# Nanobody variants against glutaredoxin 1

The target was glutaredoxin 1 from Pseudomonadota, a member of a family of small thiol redox proteins, and the sequence used may represent a single domain. The modelled site took in a helix near the N-terminus, a loop between two strands and the C-terminal end of the chain.

Target sequence: MKVIRWILGRLIILLDFMFSPKPILRDKTSQDLVNTITNRYKLYQYYACPFCVKVRRFLRKESINIEFIDAKDEFHKKDLTQNGGMLKVPCLRVGSKKNQVKWIYESNEIINFISKEIKSI

Starting nanobody (VHH): EVQLVESGGGLVQPGGSLRLSCAASGFNFDLNNMSWVRQAPGKGLEWVATILAYDNATDYVDSVKGRFTISRDNAKKSLYLQMNSLRAEDTAVYYCAKLILLRTGIEVEYRGQGTLVTVSS

Computed backbone of the complex, before any changes:
Amino acid sequence: MKVIRWILGRLIILLDFMFSPKPILRDKTSQDLVNTITNRYKLYQYYACPFCVKVRRFLRKESINIEFIDAKDEFHKKDLTQNGGMLKVPCLRVGSKKNQVKWIYESNEIINFISKEIKSI
Amino acid sequence: EVQLVESGGGLVQPGGSLRLSCAASGFNFDLNNMSWVRQAPGKGLEWVATILAYDNATDYVDSVKGRFTISRDNAKKSLYLQMNSLRAEDTAVYYCAKLILLRTGIEVEYRGQGTLVTVSS
């Protein structure tokens, strides 16, 4: 039933707000290098999706500011389906300067990928 | 045991060019982002350039953009820095480095002994 899903989504958002993680503070040089790595990322997501909230909480905690893409938008839905391969969120799009775009599904895989990338800066 | 060995430094006139090389061993070079850092006489370490393992994307400190080019050859486990249009302020010991993001900020995880670049009339 859609009403039950809507209620659960509101509860998830309330809990996220009440227990919002504190972002790490970095010096300017360190944050600029992290941003250089993460500027290539776009996160396809739904606002109230629990797995998307999990990824957004990680990004907040690590002071990672990336573009969030609403996968309910018809253009972005087609983009995710056709280029990513399936209509599933969260999905991290990792851009490159050439045609080597990578699409990473599953919240844990996204978090692990980003963690490895910024730790090994 | 991790080894990074820099070479190619020397004395050059302003406007001249040098190509630095770094031979890496003892770790999986292909999977790691690599950087050049430098230390001018009496100064702290300054980040110069980074090349990402994922897609060979690069970034540079503003003072060297357009003049320096970082590159890598994974087959040779080697990192390069092509330095053109050299200026007196580029005088420093240059280190091939692997950086790591700690809670205290970005630190040098590994570096070599360095190679001295002197730009003088």
């Amino acid at each position: 039933m859609k009403v039950i899903r809507w209620i659960l989504g509101r509860l998830i958002i309330l809990l996220d707000f009440m227990f919002s993680p504190k972002p790490i503070l970095r010096d300017k040089t360190s944050q600029d290098l992290v941003n250089t790595i993460t500027n290539r990322y776009k996160l396809y997501q739904y606002y109230a999706c629990p797995f998307c909230v999990k990824v957004r909480r990680f990004l907040r905690k690590e002071s990672i500011n990336i573009e969030f893409i609403d996968a309910k938008d018809e253009f972005h839905k087609k983009d995710l389906t056709q280029n990513g391969g399936m209509l599933k969120v969260p999905c991290l799009r990792v851009g490159s300067k050439k045609n080597q775009v990578k699409w990473i599904y599953e919240s844990n895989e996204i978090i692990n990928f980003i963690s490895k990338e910024i730790k090994s800066i | 045991e991790v080894q990074l060995v820099e070479s190619g430094g020397g004395l050059v006139q302003p406007g001249g060019s040098l190509r630095l090389s770094c031979a890496a061993s003892g770790f999986n070079f292909d999977l790691n982002n690599m950087s050049w850092v430098r230390q001018a006489p009496g100064k702290g370490l300054e980040w110069v350039a980074t090349i990402l393992a994922y897609d060979n994307a690069t970034d540079y400190v503003d003072s060297v953009k357009g003049r320096f080019t970082i590159s890598r050859d994974n087959a040779k486990k080697s990192l390069y820095l092509q330095m053109n249009s050299l200026r007196a302020e580029d005088t420093a010991v240059y280190y091939c480095a692997k950086l790591i993001l700690l809670r205290t900020g970005i630190e040098v995880e590994y570096r070599g002994q360095g190679t001295l670049v002197t730009v003088s009339s």

All structures here were predicted, and every verdict on binding was computed from their interfaces rather than measured. Each candidate was made from the working design, the best one up to that point, and compared with it. Residues are numbered sequentially along each chain, without an antibody numbering scheme.

## D55E

D55E, in CDR2, was predicted to be helpful. Asp55 had formed a salt bridge with target Arg40 and rested against Ser96. Glu55 gave up that bridge, met target Gly95, and hydrogen-bonded to the Ser96 side chain and the backbone of Ser96 and Lys97. The extra methylene probably let the carboxylate reach into this loop. The replacement was carried forward.

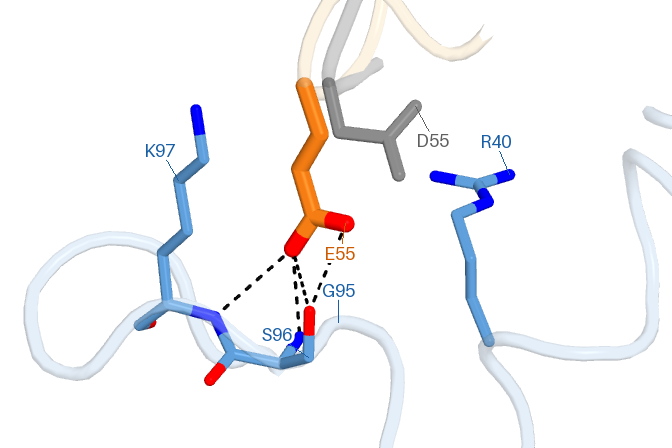
D55E near target Arg40, Gly95, Ser96 and Lys97, with the old binder laid onto the new pose, the old side chain gray, the new one orange and target residues blue. Only one of the repeated predictions is pictured each time, with dashes for its possible hydrogen bonds; the text follows the consensus of the predictions, so the two can differ.

## N33D

With N33D, in CDR1, computed binding fell sharply. Asn33 had hydrogen-bonded to the backbone of target Ser120 and lain against Ile121, whereas the Asp33 candidate could not be placed reliably. Aspartate lacks the amide's hydrogen-bond donor, and its charge may be unwelcome near the target's C-terminus. Asn33 stayed.

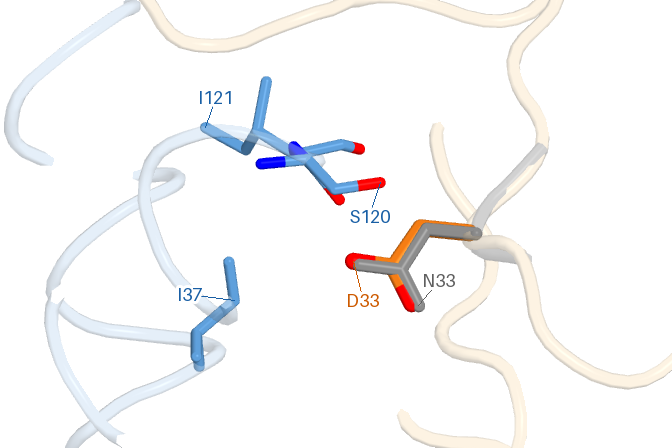
N33D laid onto the earlier design's pose, beside target Ile37, Ser120 and Ile121.

## I106V

I106V, in CDR3, was predicted to be harmless but brought no gain. Ile106 had touched target Thr29, Ser30 and Leu33. Val106 touched Ser30, Leu33 and Ile121, and its backbone hydrogen-bonded to Ser30. Either branched side chain seemed adequate for this patch, and the working design kept isoleucine.

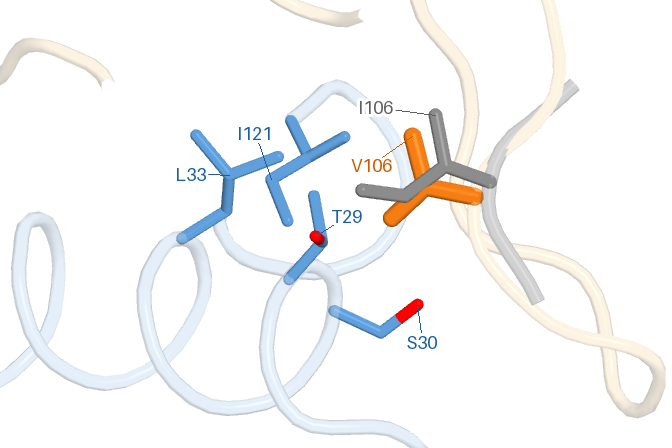
I106V with target Thr29, Ser30, Leu33 and Ile121.

## T50S

The CDR2 replacement T50S left computed binding about the same and was not adopted. Thr50 had leaned on target Leu33, which serine, a methyl group smaller, only grazed. Binder Lys98 lost its hydrogen bond to target Ser120, while binder Asn33 and Ile106 gained contacts with target Ile121. These shifts may have offset one another.

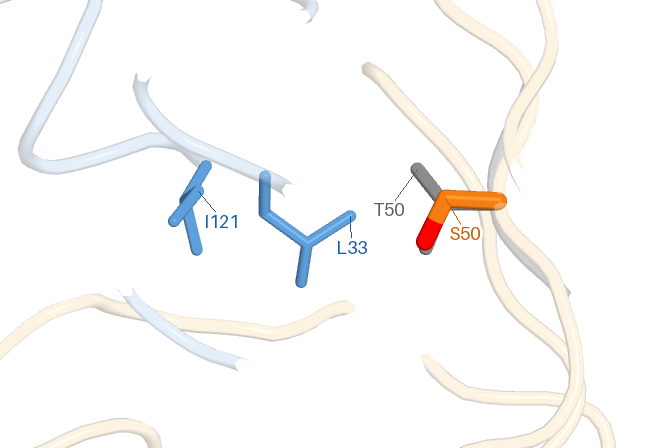
T50S beside target Leu33 and Ile121.

## N33L

N33L was expected to reduce affinity greatly and was set aside. No dependable model of the complex emerged. Leucine is close to asparagine in size, but its side chain cannot hydrogen-bond to the backbone of target Ser120, which suggested that filling the space was not enough.

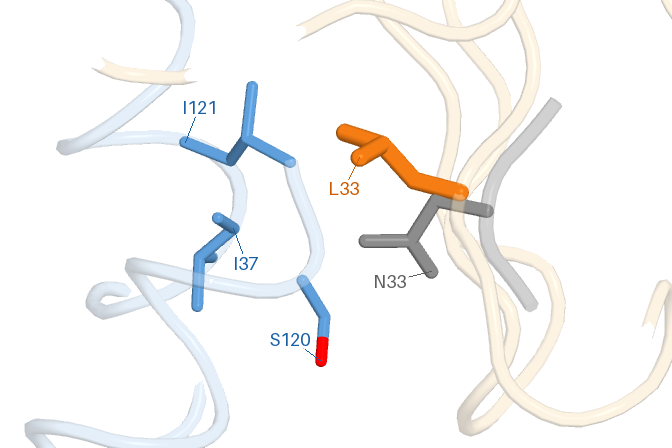
N33L near target Ile37, Ser120 and Ile121.

## N33T

N33T lowered computed binding. Thr33 still lay against target Ile121 but made no hydrogen bond to the Ser120 backbone, perhaps because its hydroxyl had too little reach. Binder Arg103 also lost a salt bridge to target Glu62. New hydrogen bonds from binder Asn32 and Leu99 to the target's tail apparently did not compensate, and Asn33 was retained.

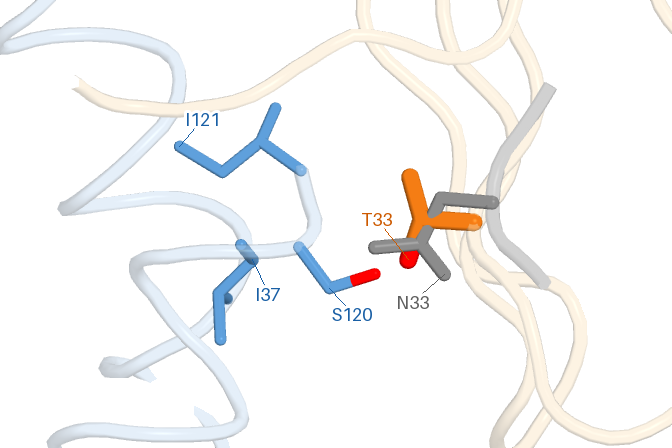
N33T with target Ile37, Ser120 and Ile121.

## L52D

L52D, in CDR2, was predicted to be very harmful. Leu52 had covered Thr36 and Ile37 on the target helix, and with aspartate there the binder found no convincing position. Burying a charge against this largely nonpolar patch was probably costly. The candidate was dropped.

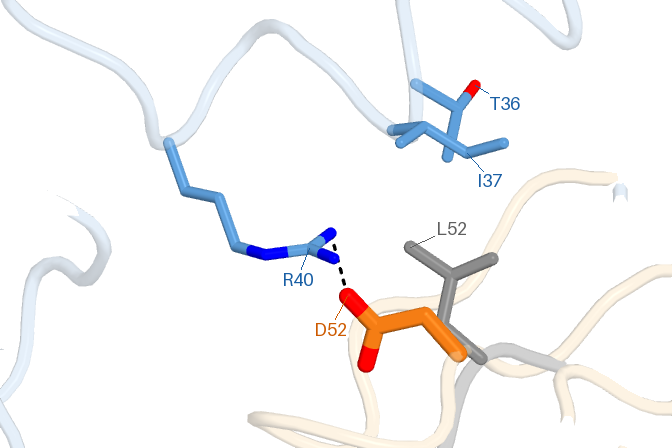
L52D facing target Thr36, Ile37 and Arg40.

## L52N

Computed binding also dropped steeply with L52N, and the binder's placement was again uncertain. Because asparagine is neutral, charge alone could not explain both results at this position. The likelier common cause was the loss of leucine's hydrophobic contact with target Thr36 and Ile37. Leu52 remained.

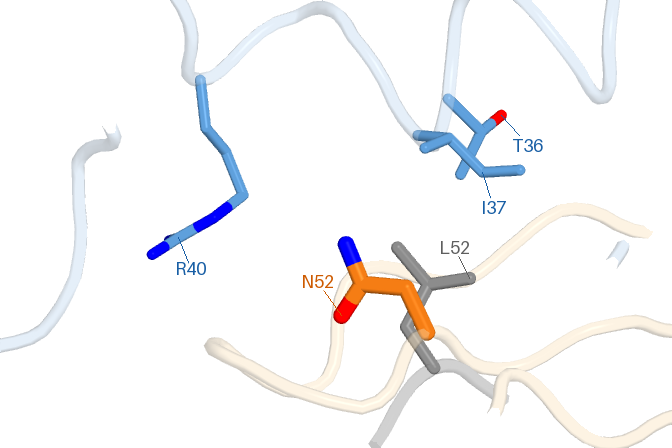
L52N facing target Thr36, Ile37 and Arg40.

## D59N

D59N, in CDR2, was expected to enhance affinity. Both side chains touched target Thr36 and hydrogen-bonded to it, but Asp59 had also sat close to the negative charge of target Asp32. The amide plausibly relieved that repulsion while preserving the useful contact. Asn59 joined Glu55 in the working design.

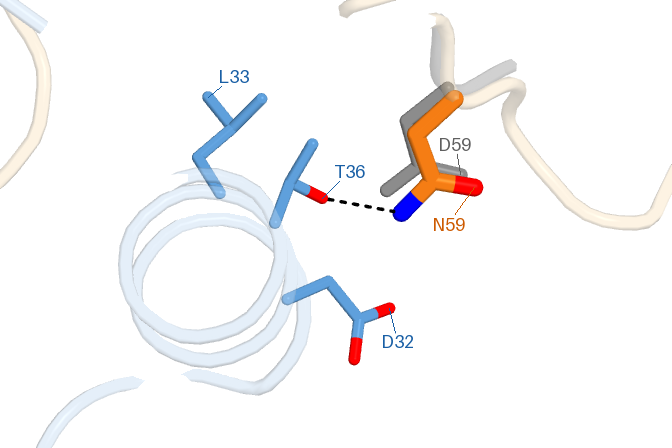
D59N beside target Asp32, Leu33 and Thr36.

## L99V + G105N

The CDR3 pair L99V + G105N was expected to hurt binding badly and was not kept. Leu99 had only brushed target Leu33, Ser120 and Ile121, and Gly105 had scarcely reached target Ser30, yet the candidate yielded no trustworthy complex. Such light contacts did not explain the loss. The loop's shape may have changed, but neither replacement could be singled out.

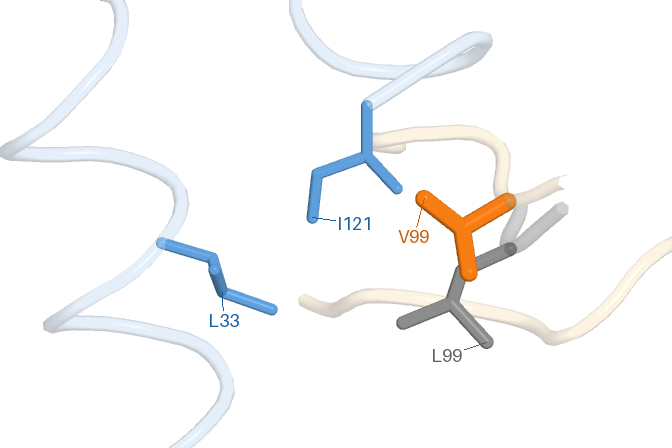
L99V near target Leu33 and Ile121, with the variant laid onto the earlier design's pose.

## Y54H

With Y54H, in CDR2, computed binding went up. Tyr54 had made only glancing contact with target Arg40 and Lys102. His54 settled against target Arg40 and Val94 and hydrogen-bonded to Arg40 and the Gln100 backbone, while binder Glu55 also gained contact with Gln100. The smaller ring, able both to donate and to accept hydrogen bonds, seemed to fit better between helix and loop. His54 was carried forward.

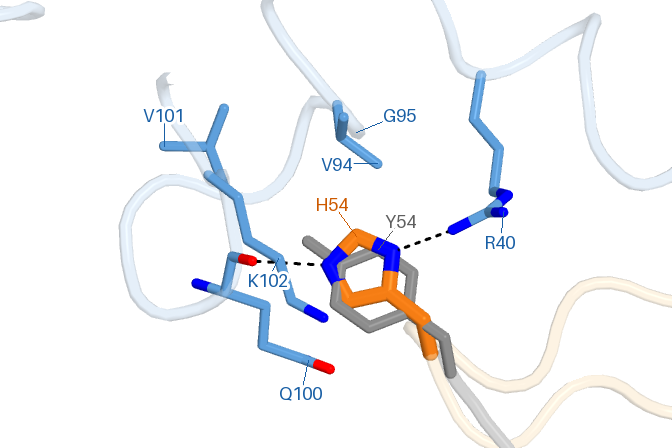
Y54H among target Arg40, Val94, Gly95, Gln100, Val101 and Lys102.

## E55W

E55W was predicted to be strongly harmful. Glu55 had made hydrogen bonds along the target loop at Ser96, Lys97 and Gln100, whereas Trp55 simply lay against Arg40, Val94 and Gly95. Binder His54 lost its hydrogen bond to target Arg40 and its contact with Val94, and binder Asn33 lost its bond to the target's Ser120 backbone. The bulky indole appeared to trade a polar network for packing that unsettled other contacts. Glu55 stayed.

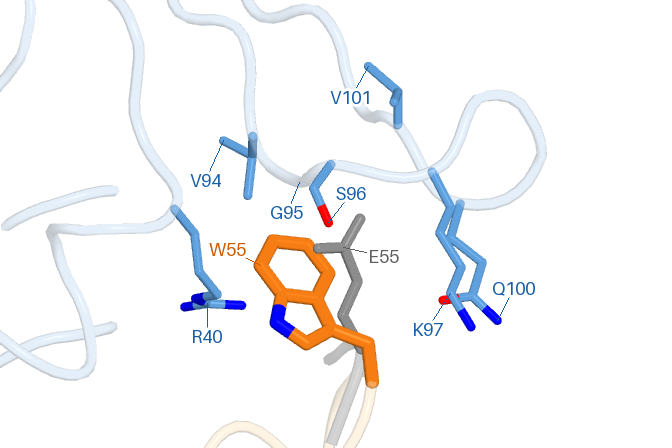
E55W with target Arg40 and nearby residues including Val94, Gly95, Ser96, Lys97 and Gln100.

## G105D

G105D, in CDR3, made no appreciable difference to predicted affinity. Like glycine, Asp105 hardly met target Ser30, although the backbone of binder Thr104 gained a hydrogen bond to that serine. The position probably lay far enough toward the rim to tolerate a charge. The working design was unchanged.

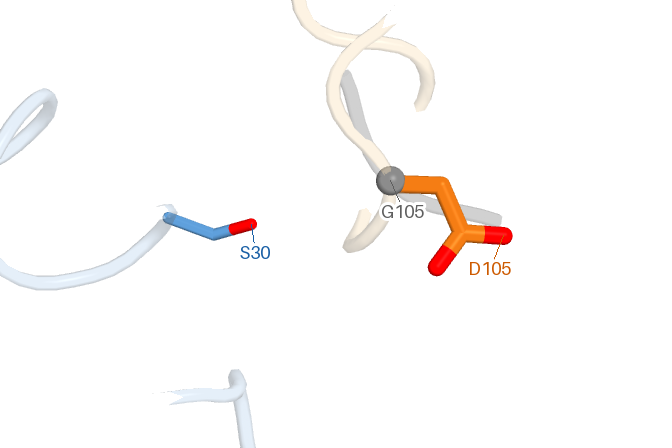
G105D next to target Ser30.

## L101G + G105D

L101G + G105D sent computed binding down sharply and was rejected. Leu101 had nestled against target Ile118 and Ile121, with a main-chain hydrogen bond to the Lys119 backbone, but the candidate had no reliable bound arrangement. Since G105D alone had been neutral, L101G was the likely cause. Glycine would remove the hydrophobic anchor and could loosen the backbone pairing.

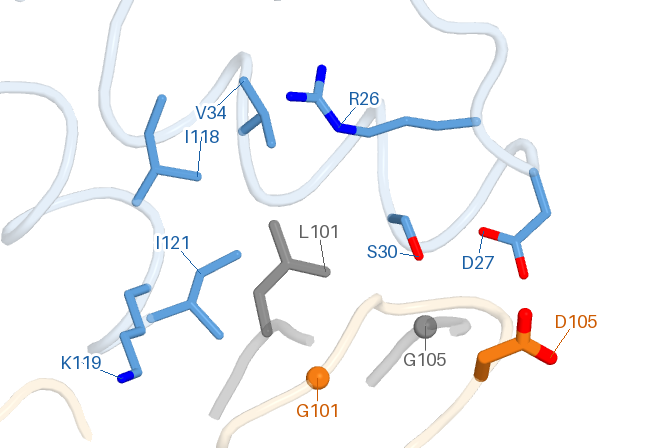
L101G + G105D laid onto the earlier design's pose, with target residues including Ser30, Val34, Ile118, Lys119 and Ile121.

## N33P

N33P was expected to reduce affinity. Pro33 touched target Ser120 and Ile121 but had no donor for the hydrogen bond to the Ser120 backbone. Binder Asn32 gained a bond to that serine, while binder His54 lost its bonds to target Arg40 and Gln100 and its contact with Val94. The result again pointed to a need for the amide, and Asn33 was kept.

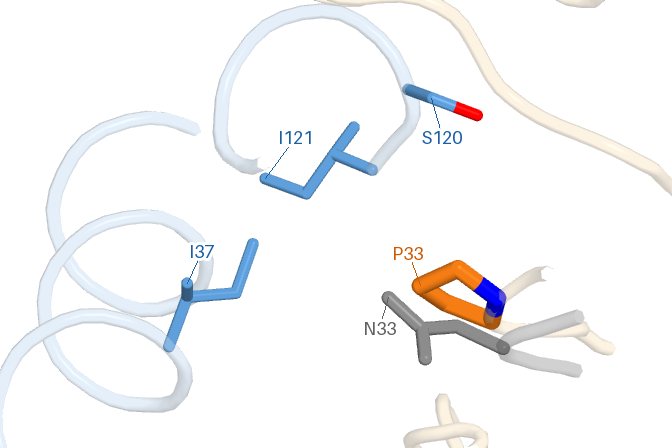
N33P beside target Ile37, Ser120 and Ile121.

## A57V + I106V

Together, A57V + I106V were predicted to be helpful. In CDR2, Val57 pressed against target Arg40, which alanine had only skimmed. In CDR3, Val106 again exchanged target Thr29 for Ile121 and made a backbone hydrogen bond to Ser30. Binder Asn33 lost its bond to the backbone of target Ser120.

I106V had been neutral in an earlier working design, so the added nonpolar bulk at position 57 was the likelier source of the gain, though A57V was never tried alone. Both replacements were adopted.

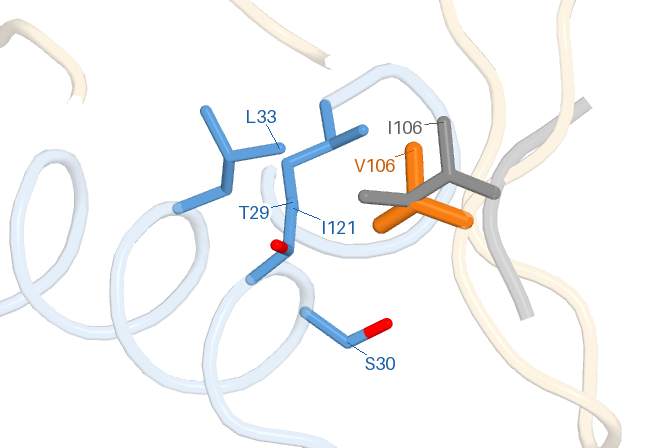
The I106V replacement with target Thr29, Ser30, Leu33 and Ile121.

## N59D

N59D, a return to the starting residue, was expected to hurt binding. Asp59 kept the contacts with target Thr36, and binder Glu55 gained a hydrogen bond to target Ser96. However, binder His54 lost its bonds to target Arg40 and Gln100 and its packing against Val94. Repulsion from target Asp32 would fit the earlier result here, although no close approach was noted this time. Asn59 stayed.

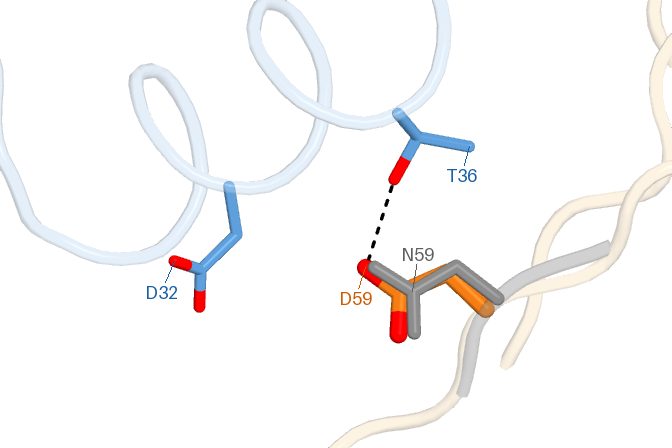
N59D near target Asp32 and Thr36.

## The final design

The best design overall carried Y54H + D55E + A57V + D59N + I106V. Its computed binding was far better than that of the start, and its interface was predicted with confidence.

Final sequence: EVQLVESGGGLVQPGGSLRLSCAASGFNFDLNNMSWVRQAPGKGLEWVATILAHENVTNYVDSVKGRFTISRDNAKKSLYLQMNSLRAEDTAVYYCAKLILLRTGVEVEYRGQGTLVTVSS

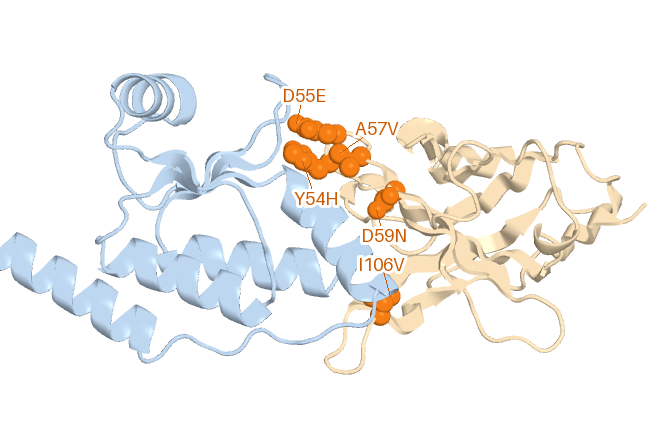
The whole final complex, with the target pale blue, the binder pale orange and side chains that differ from the start as orange spheres.

## What this target wants from a binder

Along the target helix, the predictions favored nonpolar side chains: binder Leu52 against target Thr36 and Ile37, and probably binder Val57 against target Arg40. At binder position 59 they preferred a neutral amide for hydrogen bonding to target Thr36. Around target Leu33 there was more latitude, with threonine or serine serving at binder position 50 and isoleucine or valine at 106. In the binder framework, Trp47 covered target Thr29 and Leu33 and Asp62 formed a salt bridge with target Lys28, though neither position was varied.

At the target loop, the models favored polar groups of suitable reach. Binder His54 linked target Arg40 to the Gln100 backbone, and binder Glu55 engaged the backbone of target Ser96 and Lys97.

At the target's C-terminus, they favored asparagine at binder position 33, whose backbone partner was target Ile121 in the final model, and leucine at position 101, which combined hydrophobic packing with backbone pairing to target Lys119. Binder Lys98 and Ile100 added contacts with the same tail.

The predictions argued against aspartate or asparagine at binder position 52, aspartate at 59, tryptophan at 55 and every replacement tried at 33. They also disfavored the L99V + G105N pair and, most likely, removing the side chain at 101.